Biochemist: What is the target?

Structural biologist: A lactococcin 972 family bacteriocin from Kribbella, possibly just one domain of it. The binder is a nanobody.

Biochemist: The target sequence is: MSTFRKSAALTGALAAGVLAVSLATTGIASAATVSGGWYSTSGACNQAGRNITGNPSSPYEGWSWSCPYVSSHNPHYHLVLSS

The starting nanobody is: QVQLQESGGGLVQAGGSLRLSCAVSGISVSTAFSYWYRQAPGKQRELVAIIDLDGNTRYADSAKGRFTISRDNTKNTVYLQMDNLKPEDTAVYYCNALDPYGHYWGQGTQVTVSS

The predicted pose of the binder on its target:
Amino acid sequence: MSTFRKSAALTGALAAGVLAVSLATTGIASAATVSGGWYSTSGACNQAGRNITGNPSSPYEGWSWSCPYVSSHNPHYHLVLSS
Amino acid sequence: QVQLQESGGGLVQAGGSLRLSCAVSGISVSTAFSYWYRQAPGKQRELVAIIDLDGNTRYADSAKGRFTISRDNTKNTVYLQMDNLKPEDTAVYYCNALDPYGHYWGQGTQVTVSS
């Protein structure tokens, strides 16, 4: 069941197949991750995560994010977006 | 202020090709996700292609194999190469960019594919 979904109206008029509860057929890429850039403070990183995943028009709306500190990179905070 | 300006749309016969351009000012395309939506008459807007900050690309099923999104950081421009066009590709195509501070839209360019 992986398809692009836009706007809240999930056009999911499931044509015949909503059955779907999950199963998908198994599956979708179980971990799509995408870099959202690097930031010098945790606050900047988290604000970017909120903006990118909370925007209704964003292709990443509803994704999760994290901002790990990576000591070997400057800036240190990596925005990681996950589906 | 951030501006996105699409160009390259027009009328083309089925099977033909077009290249859309999106000139960006006010931000660098290297710091933003860039993508193309399209909206056909009577339909909801549909995401077509994305290019992320690392240059990785993703496509809607309807575009895979025929469309290619790309970016030129030197010209600060995003492209959509569209090959083997079909009448169902007829739509207004919008360039979009998304960075940590905002979501930016172009005005759209019309693509019409005749049979």
């Amino acid at each position: 069941m992986s398809t692009f979904r836009k706007s809240a109206a999930l056009t999911g008029a499931l044509a015949a197949g909503v059955l779907a509860v999950s199963l998908a057929t198994t599956g979708i890429a179980s971990a799509a991750t995408v870099s959202g850039g690097w930031y010098s403070t945790s606050g900047a990183c988290n604000q970017a995560g909120r903006n990118i995943t909370g925007n209704p028009s964003s292709p990443y709306e509803g994704w999760s994010w994290s901002c790990p500190y990576v000591s070997s990179h400057n800036p240190h905070y990596h925005l990681v977006l996950s589906s | 202020q951030v501006q996105l300006q699409e160009s390259g749309g027009g009328l083309v016969q089925a099977g033909g090709s077009l290249r859309l351009s999106c000139a960006v000012s006010g931000i660098s395309v290297s710091t933003a996700f860039s993508y193309w939506y399209r909206q056909a008459p009577g339909k909801q807007r549909e995401l077509v292609a994305i290019i992320d900050l690392d240059g990785n690309t993703r496509y809607a099923d309807s575009a895979k194999g025929r469309f290619t999104i790309s970016r030129d950081n030197t010209k600060n421009t995003v492209y959509l190469q569209m090959d083997n066009l079909k009448p169902e590709d007829t739509a207004v195509y919008y360039c979009n960019a998304l960075d940590p501070y905002g979501h930016y839209w172009g005005q759209g360019t019309q693509v019409t594919v005749s049979s």

Where is the site?

Structural biologist: It spans target strand residues T33 to Y39, H78 and L81, helical A48, N51 and I52, and a loop from N55 to Y60. Numbering is sequential along each chain, not an antibody scheme. All structures here are computed, and outcomes reflect predicted interface scores rather than measured affinities.

Biochemist: The first step mutates the nanobody: L to P at position 53 in CDR2, and D to T at position 99 in CDR3.

Structural biologist: The start has no reliable pose, so their contacts are unknown. The modelled interface improves, making this the incumbent, our best so far. P53 rests against target G36 and G37, while T99 grazes target I52. Either mutation could be responsible.

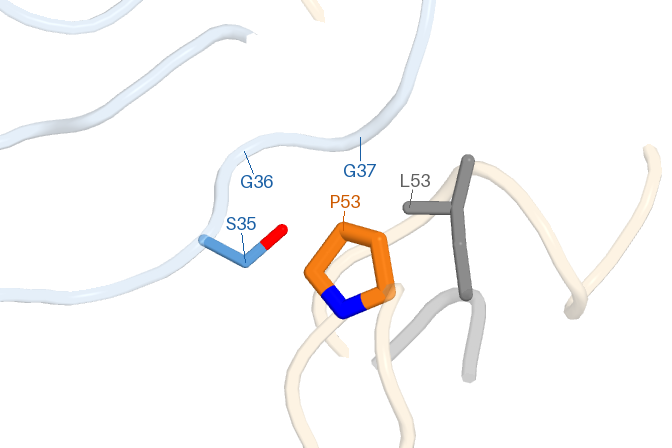
L to P at position 53 beside target S35, G36 and G37, with the old side chain gray, the new orange and the target blue. Each close-up shows one of several predicted models, with close polar atoms joined by dashes; the description keeps to bonds found in a majority of the models.

Biochemist: Next, T to S at position 31 in CDR1, with P to L at position 53?

Structural biologist: T31 has no consistent contact; P53 covers the target glycines. The result is inferior by the score. S31 stays unengaged and L53 meets the same glycines, but the pose shifts and binder H103 loses a hydrogen bond to target S57. Proline's stiffness may matter, though it isn't isolated here.

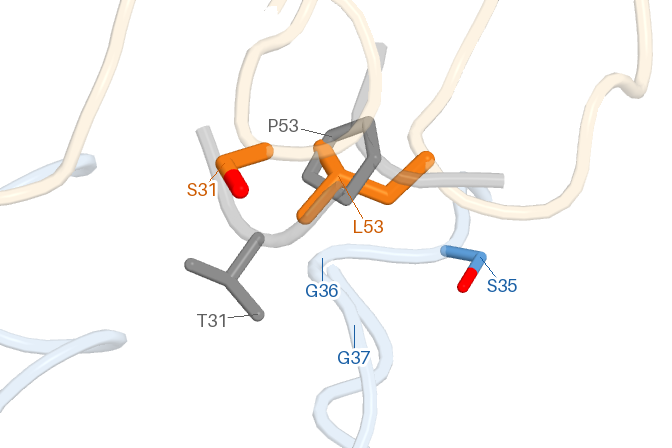
P to L at position 53 and T to S at position 31, with target S35, G36 and G37.

Biochemist: And F to I at position 33, in CDR1?

Structural biologist: F33 lies against target V34, S35, G36, Y60 and L81. The modelled interface improves, so I33 stays. It keeps V34 and Y60, while binder D52 and P53 gain packing on target S35. The smaller hydrophobe probably lets CDR2 settle closer.

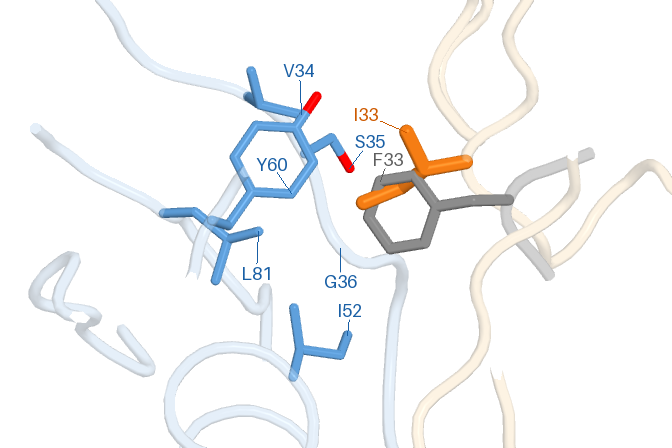
F to I at position 33, with target V34, G36, Y60 and L81.

Biochemist: What about D to N at position 52, with H to V at position 103?

Structural biologist: D52 hydrogen-bonds to the backbone of target S35, and H103, in CDR3, to target S57. The modelled interface deteriorates sharply, leaving no reliable pose. Disturbing either polar contact could explain it.

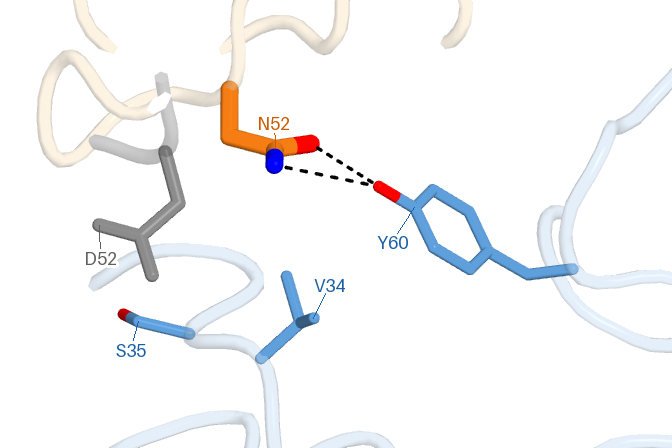
D to N at position 52, with target V34, S35 and Y60.

Biochemist: P to N at position 53?

Structural biologist: P53 sits on target S35, G36 and G37. By the score, asparagine is far inferior, and docking becomes uncertain. Proline's ring may both restrain CDR2 and fit the flat glycine surface.

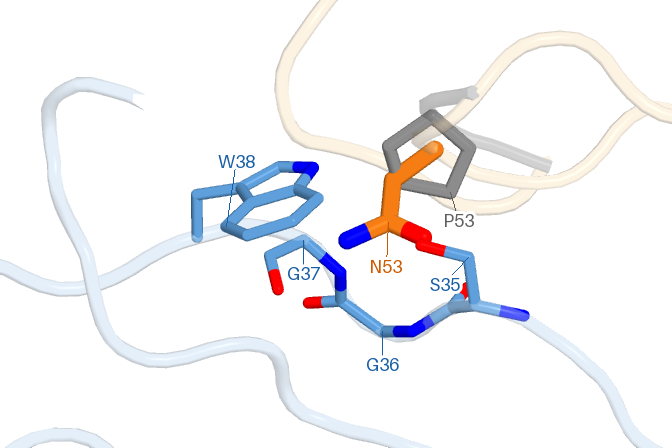
P to N at position 53, overlaid on the incumbent's pose near target S35 to W38.

Biochemist: D to G at position 52?

Structural biologist: D52 packs against target S35 and bonds to its backbone. The modelled interface deteriorates badly, with no dependable placement. Glycine has no side chain, which suggests the aspartate's is an anchor.

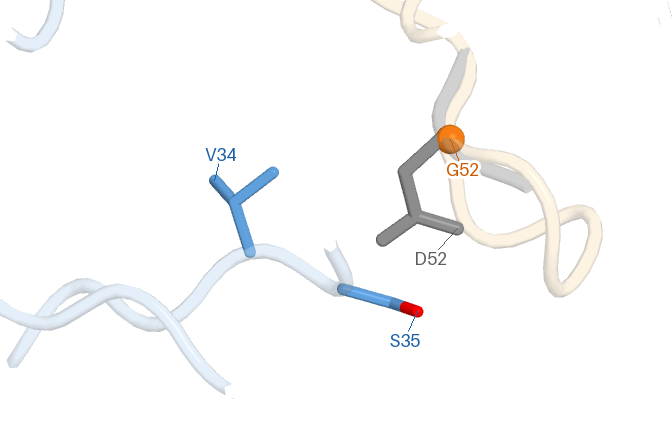
D to G at position 52, overlaid on the incumbent's pose near target V34 and S35.

Biochemist: P to E at position 53, plus Y to L at position 59?

Structural biologist: P53 covers target S35 to G37; binder Y59 has no lasting contact. This pair is far inferior by the score and yields no trustworthy pose. Losing proline is a plausible cause, though Y59 could support the fold.

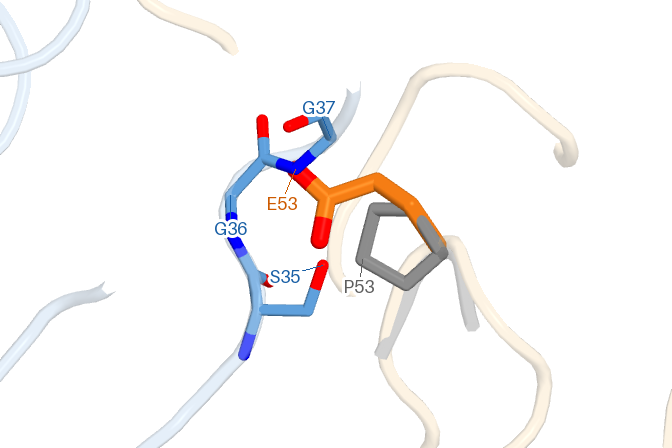
P to E at position 53, overlaid on the incumbent's pose near target S35 to G37.

Biochemist: Y to N at position 35, and I to V at position 50?

Structural biologist: Binder Y35, in CDR1, leans on target P59, and I50, in CDR2, brushes target Y60. The modelled interface improves, and both mutations are kept. N35 and V50 only skim Y60, so contacts don't explain the gain.

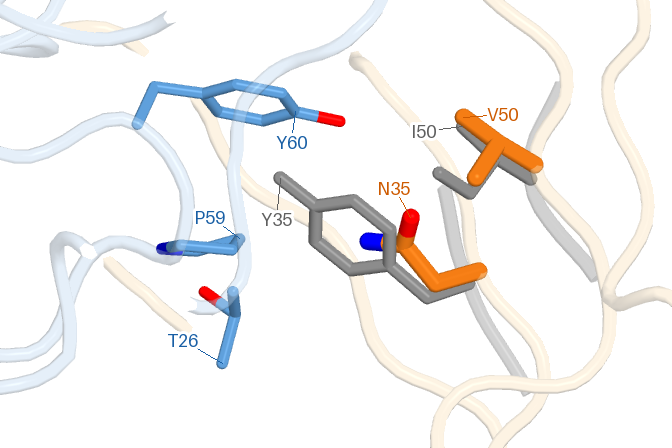
Y to N at position 35 and I to V at position 50, with target P59 and Y60.

Biochemist: D to I at position 54?

Structural biologist: D54, in CDR2, hydrogen-bonds to target S35, W38 and H78. Isoleucine is inferior by the score. It touches the same residues in a shifted pose, but its side chain cannot hydrogen-bond, so this spot apparently wants a polar partner.

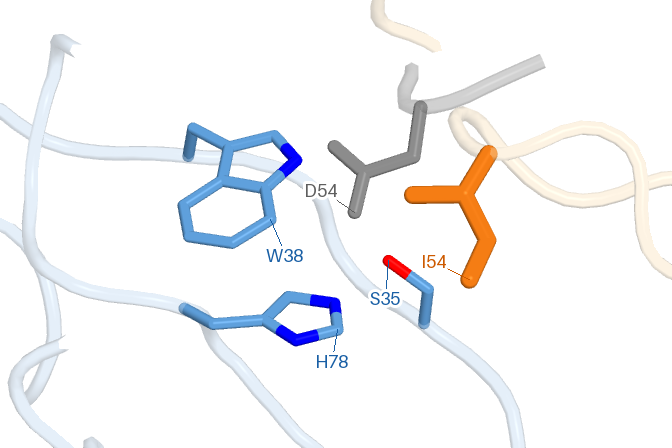
D to I at position 54, with target S35, W38 and H78.

Biochemist: D to V at position 52?

Structural biologist: D52 now touches target V34 as well as bonding to the S35 backbone. The modelled interface deteriorates severely and no clear pose emerges. As with glycine, the missing carboxylate is the likely reason.

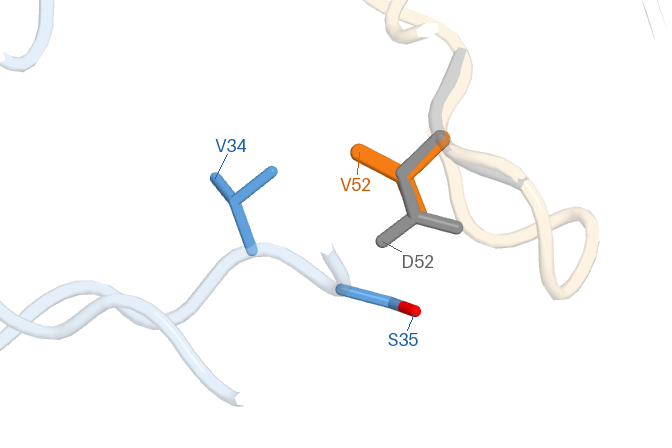
D to V at position 52, overlaid on the incumbent's pose near target V34 and S35.

Biochemist: T to V at position 99, with H to F at position 103?

Structural biologist: T99 grazes target I52; H103 bonds to target S57. The score marks this as inferior. V99 still grazes I52, and F103 lies along target S57, S58 and P59. The pose moves, separating binder L98 from target S58 and binder P100 from target I52, which may be the cost.

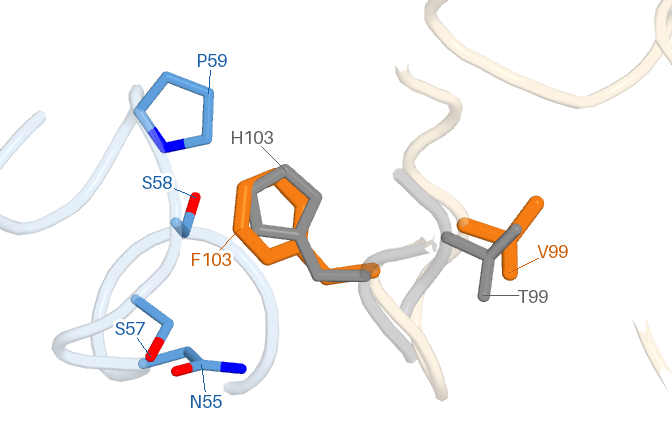
H to F at position 103 and T to V at position 99, with target N55, S57, S58 and P59.

Biochemist: P to I at position 53, and L to A at position 98?

Structural biologist: P53 rests on target S35 to G37, and L98, in CDR3, on target S58 and Y60. The modelled interface deteriorates. In a shifted pose, I53 adds a backbone hydrogen bond with target S35 and binder N35 bonds to Y60, but A98 keeps only Y60 and binder H103 loses a bond to target S57. The losses presumably outweigh the gains.

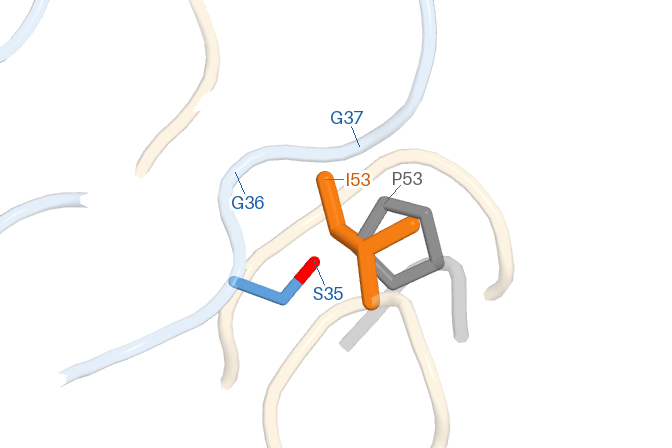
P to I at position 53, with target S35, G36 and G37.

Biochemist: N to D at position 35, with P to S at position 53?

Structural biologist: N35 skims target Y60, and P53 covers target S35 to G37. The variant is far inferior by the score. The pose shifts, D35 just reaches target P59 and Y60, and S53 bonds to the target S35 backbone but packs only against G36. Added charge or lost rigidity could be responsible.

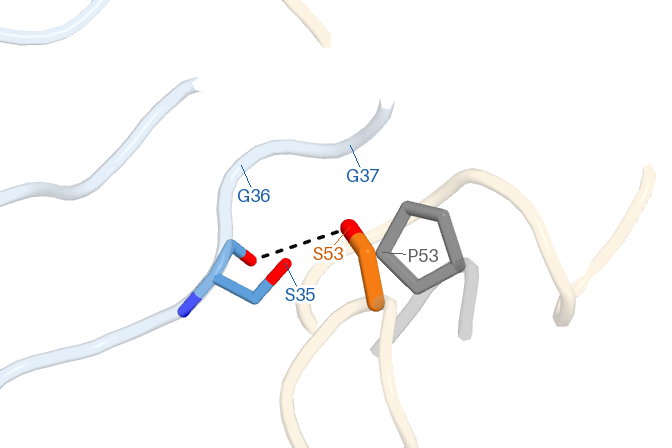
P to S at position 53, with target S35, G36 and G37.

Biochemist: P to I at position 53 again, with L to F at position 98?

Structural biologist: P53 contacts target S35 to G37, and L98 target S58 and Y60. The modelled interface deteriorates steeply, without a credible pose. I53 still docks when paired with A98, so phenylalanine may crowd the target loop.

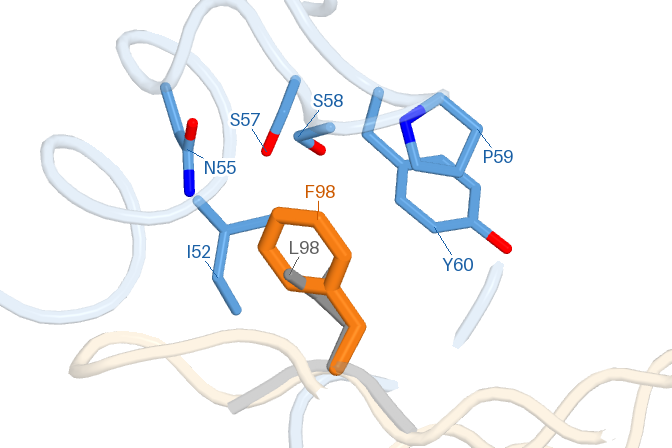
L to F at position 98, overlaid on the incumbent's pose near target I52, S58, P59 and Y60.

Biochemist: P to Y at position 53, and P to M at position 100?

Structural biologist: P53 lies on the target strand. P100 packs against the target helix at A48 and I52, its backbone bonding to N51. This is far inferior by the score, and cannot be placed reliably. Both loops may lose their shape.

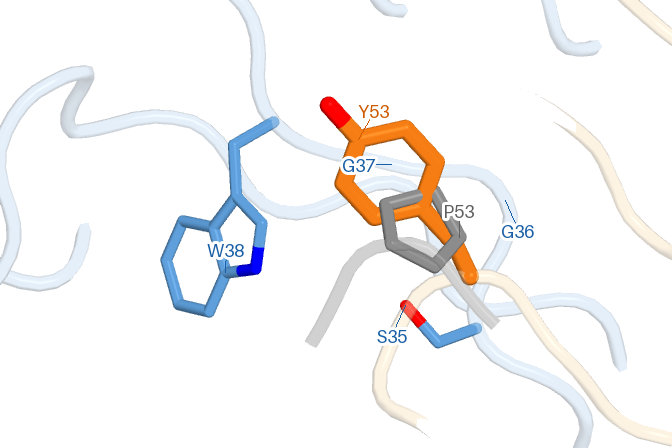
P to Y at position 53, with target S35 to W38.

Biochemist: L to V at position 98, with H to F at position 103?

Structural biologist: L98 touches target S58 and Y60; H103 bonds to target S57. The modelled interface improves greatly, giving a new incumbent. The pose shifts: V98 meets target I52, P59 and Y60, and F103 meets target I52, N55, S57 and S58. Binder N35 bonds to Y60, and binder I33 reaches target G36 as P53 leaves it. Since F103 fares worse alongside L98 and V99, the shorter valine at 98 may make room for its ring, though neither mutation is isolated.

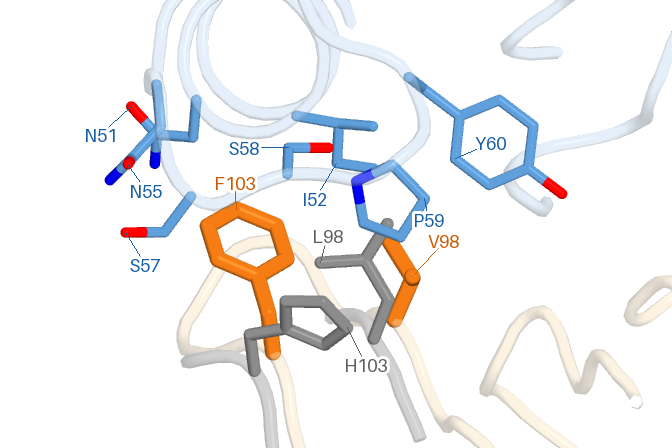
L to V at position 98 and H to F at position 103, with target I52, N55 and S57 to Y60.

Biochemist: I to Y at position 33, and R to K at position 58?

Structural biologist: I33 contacts target V34, G36 and Y60. Binder R58, in CDR2, packs against and hydrogen-bonds to target T33. The modelled interface deteriorates drastically, with no convincing pose. Tyrosine may be too bulky, or lysine may not reproduce arginine's bonding.

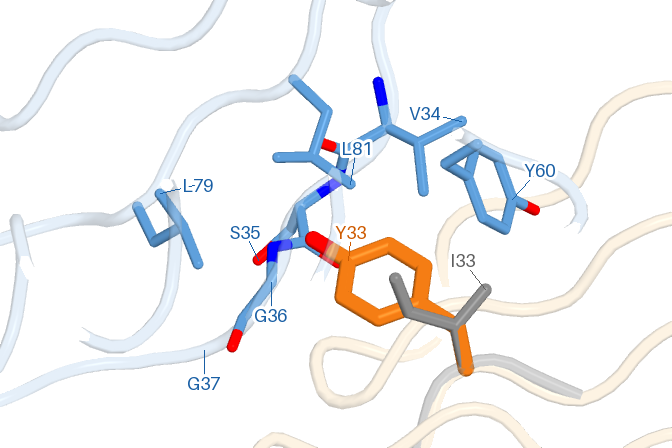
I to Y at position 33, overlaid on the incumbent's pose near target V34, G36, Y60 and L81.

Biochemist: P to L at position 53, with D to N at position 54?

Structural biologist: P53 touches target G37; D54 bonds to target S35, W38 and H78. By the score, the pair is inferior. L53 covers both target glycines and forms a backbone bond with S35, but N54 keeps only the bond to W38. The thinner network probably contributes, as may losing proline.

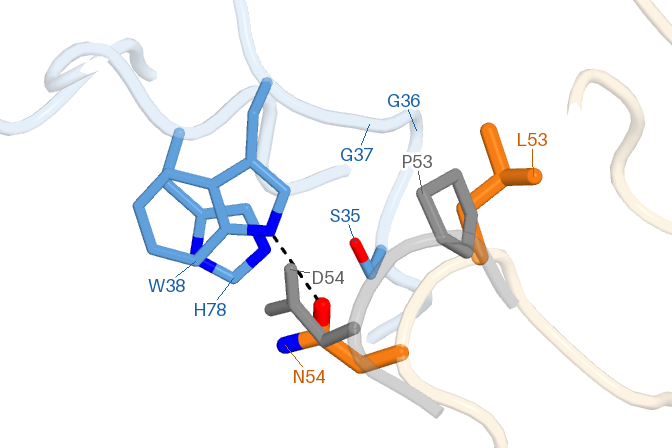
D to N at position 54 and P to L at position 53, with target S35 to W38 and H78.

Biochemist: Which design is best overall?

Structural biologist: The incumbent carrying I33, N35, V50, P53, V98, T99 and F103. Its predicted interface is confident and far superior to the start by the score.

Its sequence is: QVQLQESGGGLVQAGGSLRLSCAVSGISVSTAISNWYRQAPGKQRELVAVIDPDGNTRYADSAKGRFTISRDNTKNTVYLQMDNLKPEDTAVYYCNAVTPYGFYWGQGTQVTVSS

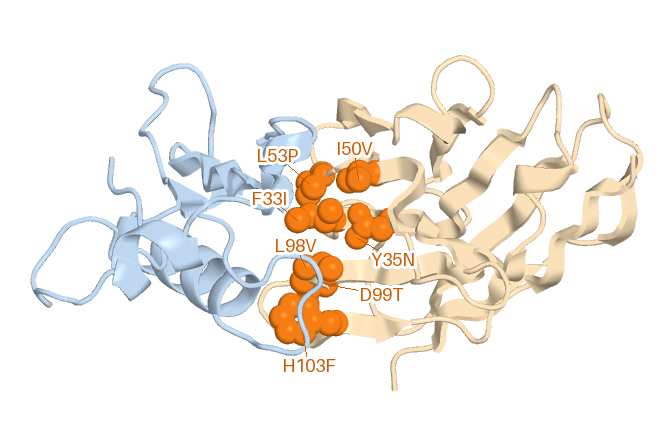
The final complex, with the target pale blue, the binder pale orange and side chains differing from the start as orange spheres.

Biochemist: So what does this target want from a binder?

Structural biologist: Along the target strand, the predictions favor polar anchors: D52 for the S35 backbone, D54 for S35, W38 and H78, and R58 for T33, with rigid P53 against G37. Around target Y60, they favor compact, hydrophobic I33 and hydrogen-bonding N35. At the target helix and loop, they favor V98 paired with aromatic F103, and P100 against A48 and I52.

They disfavor replacing binder P53 or either aspartate, and aromatic bulk at position 33 or, less certainly, 98. Extra hydrogen bonds alone don't ensure a better predicted interface.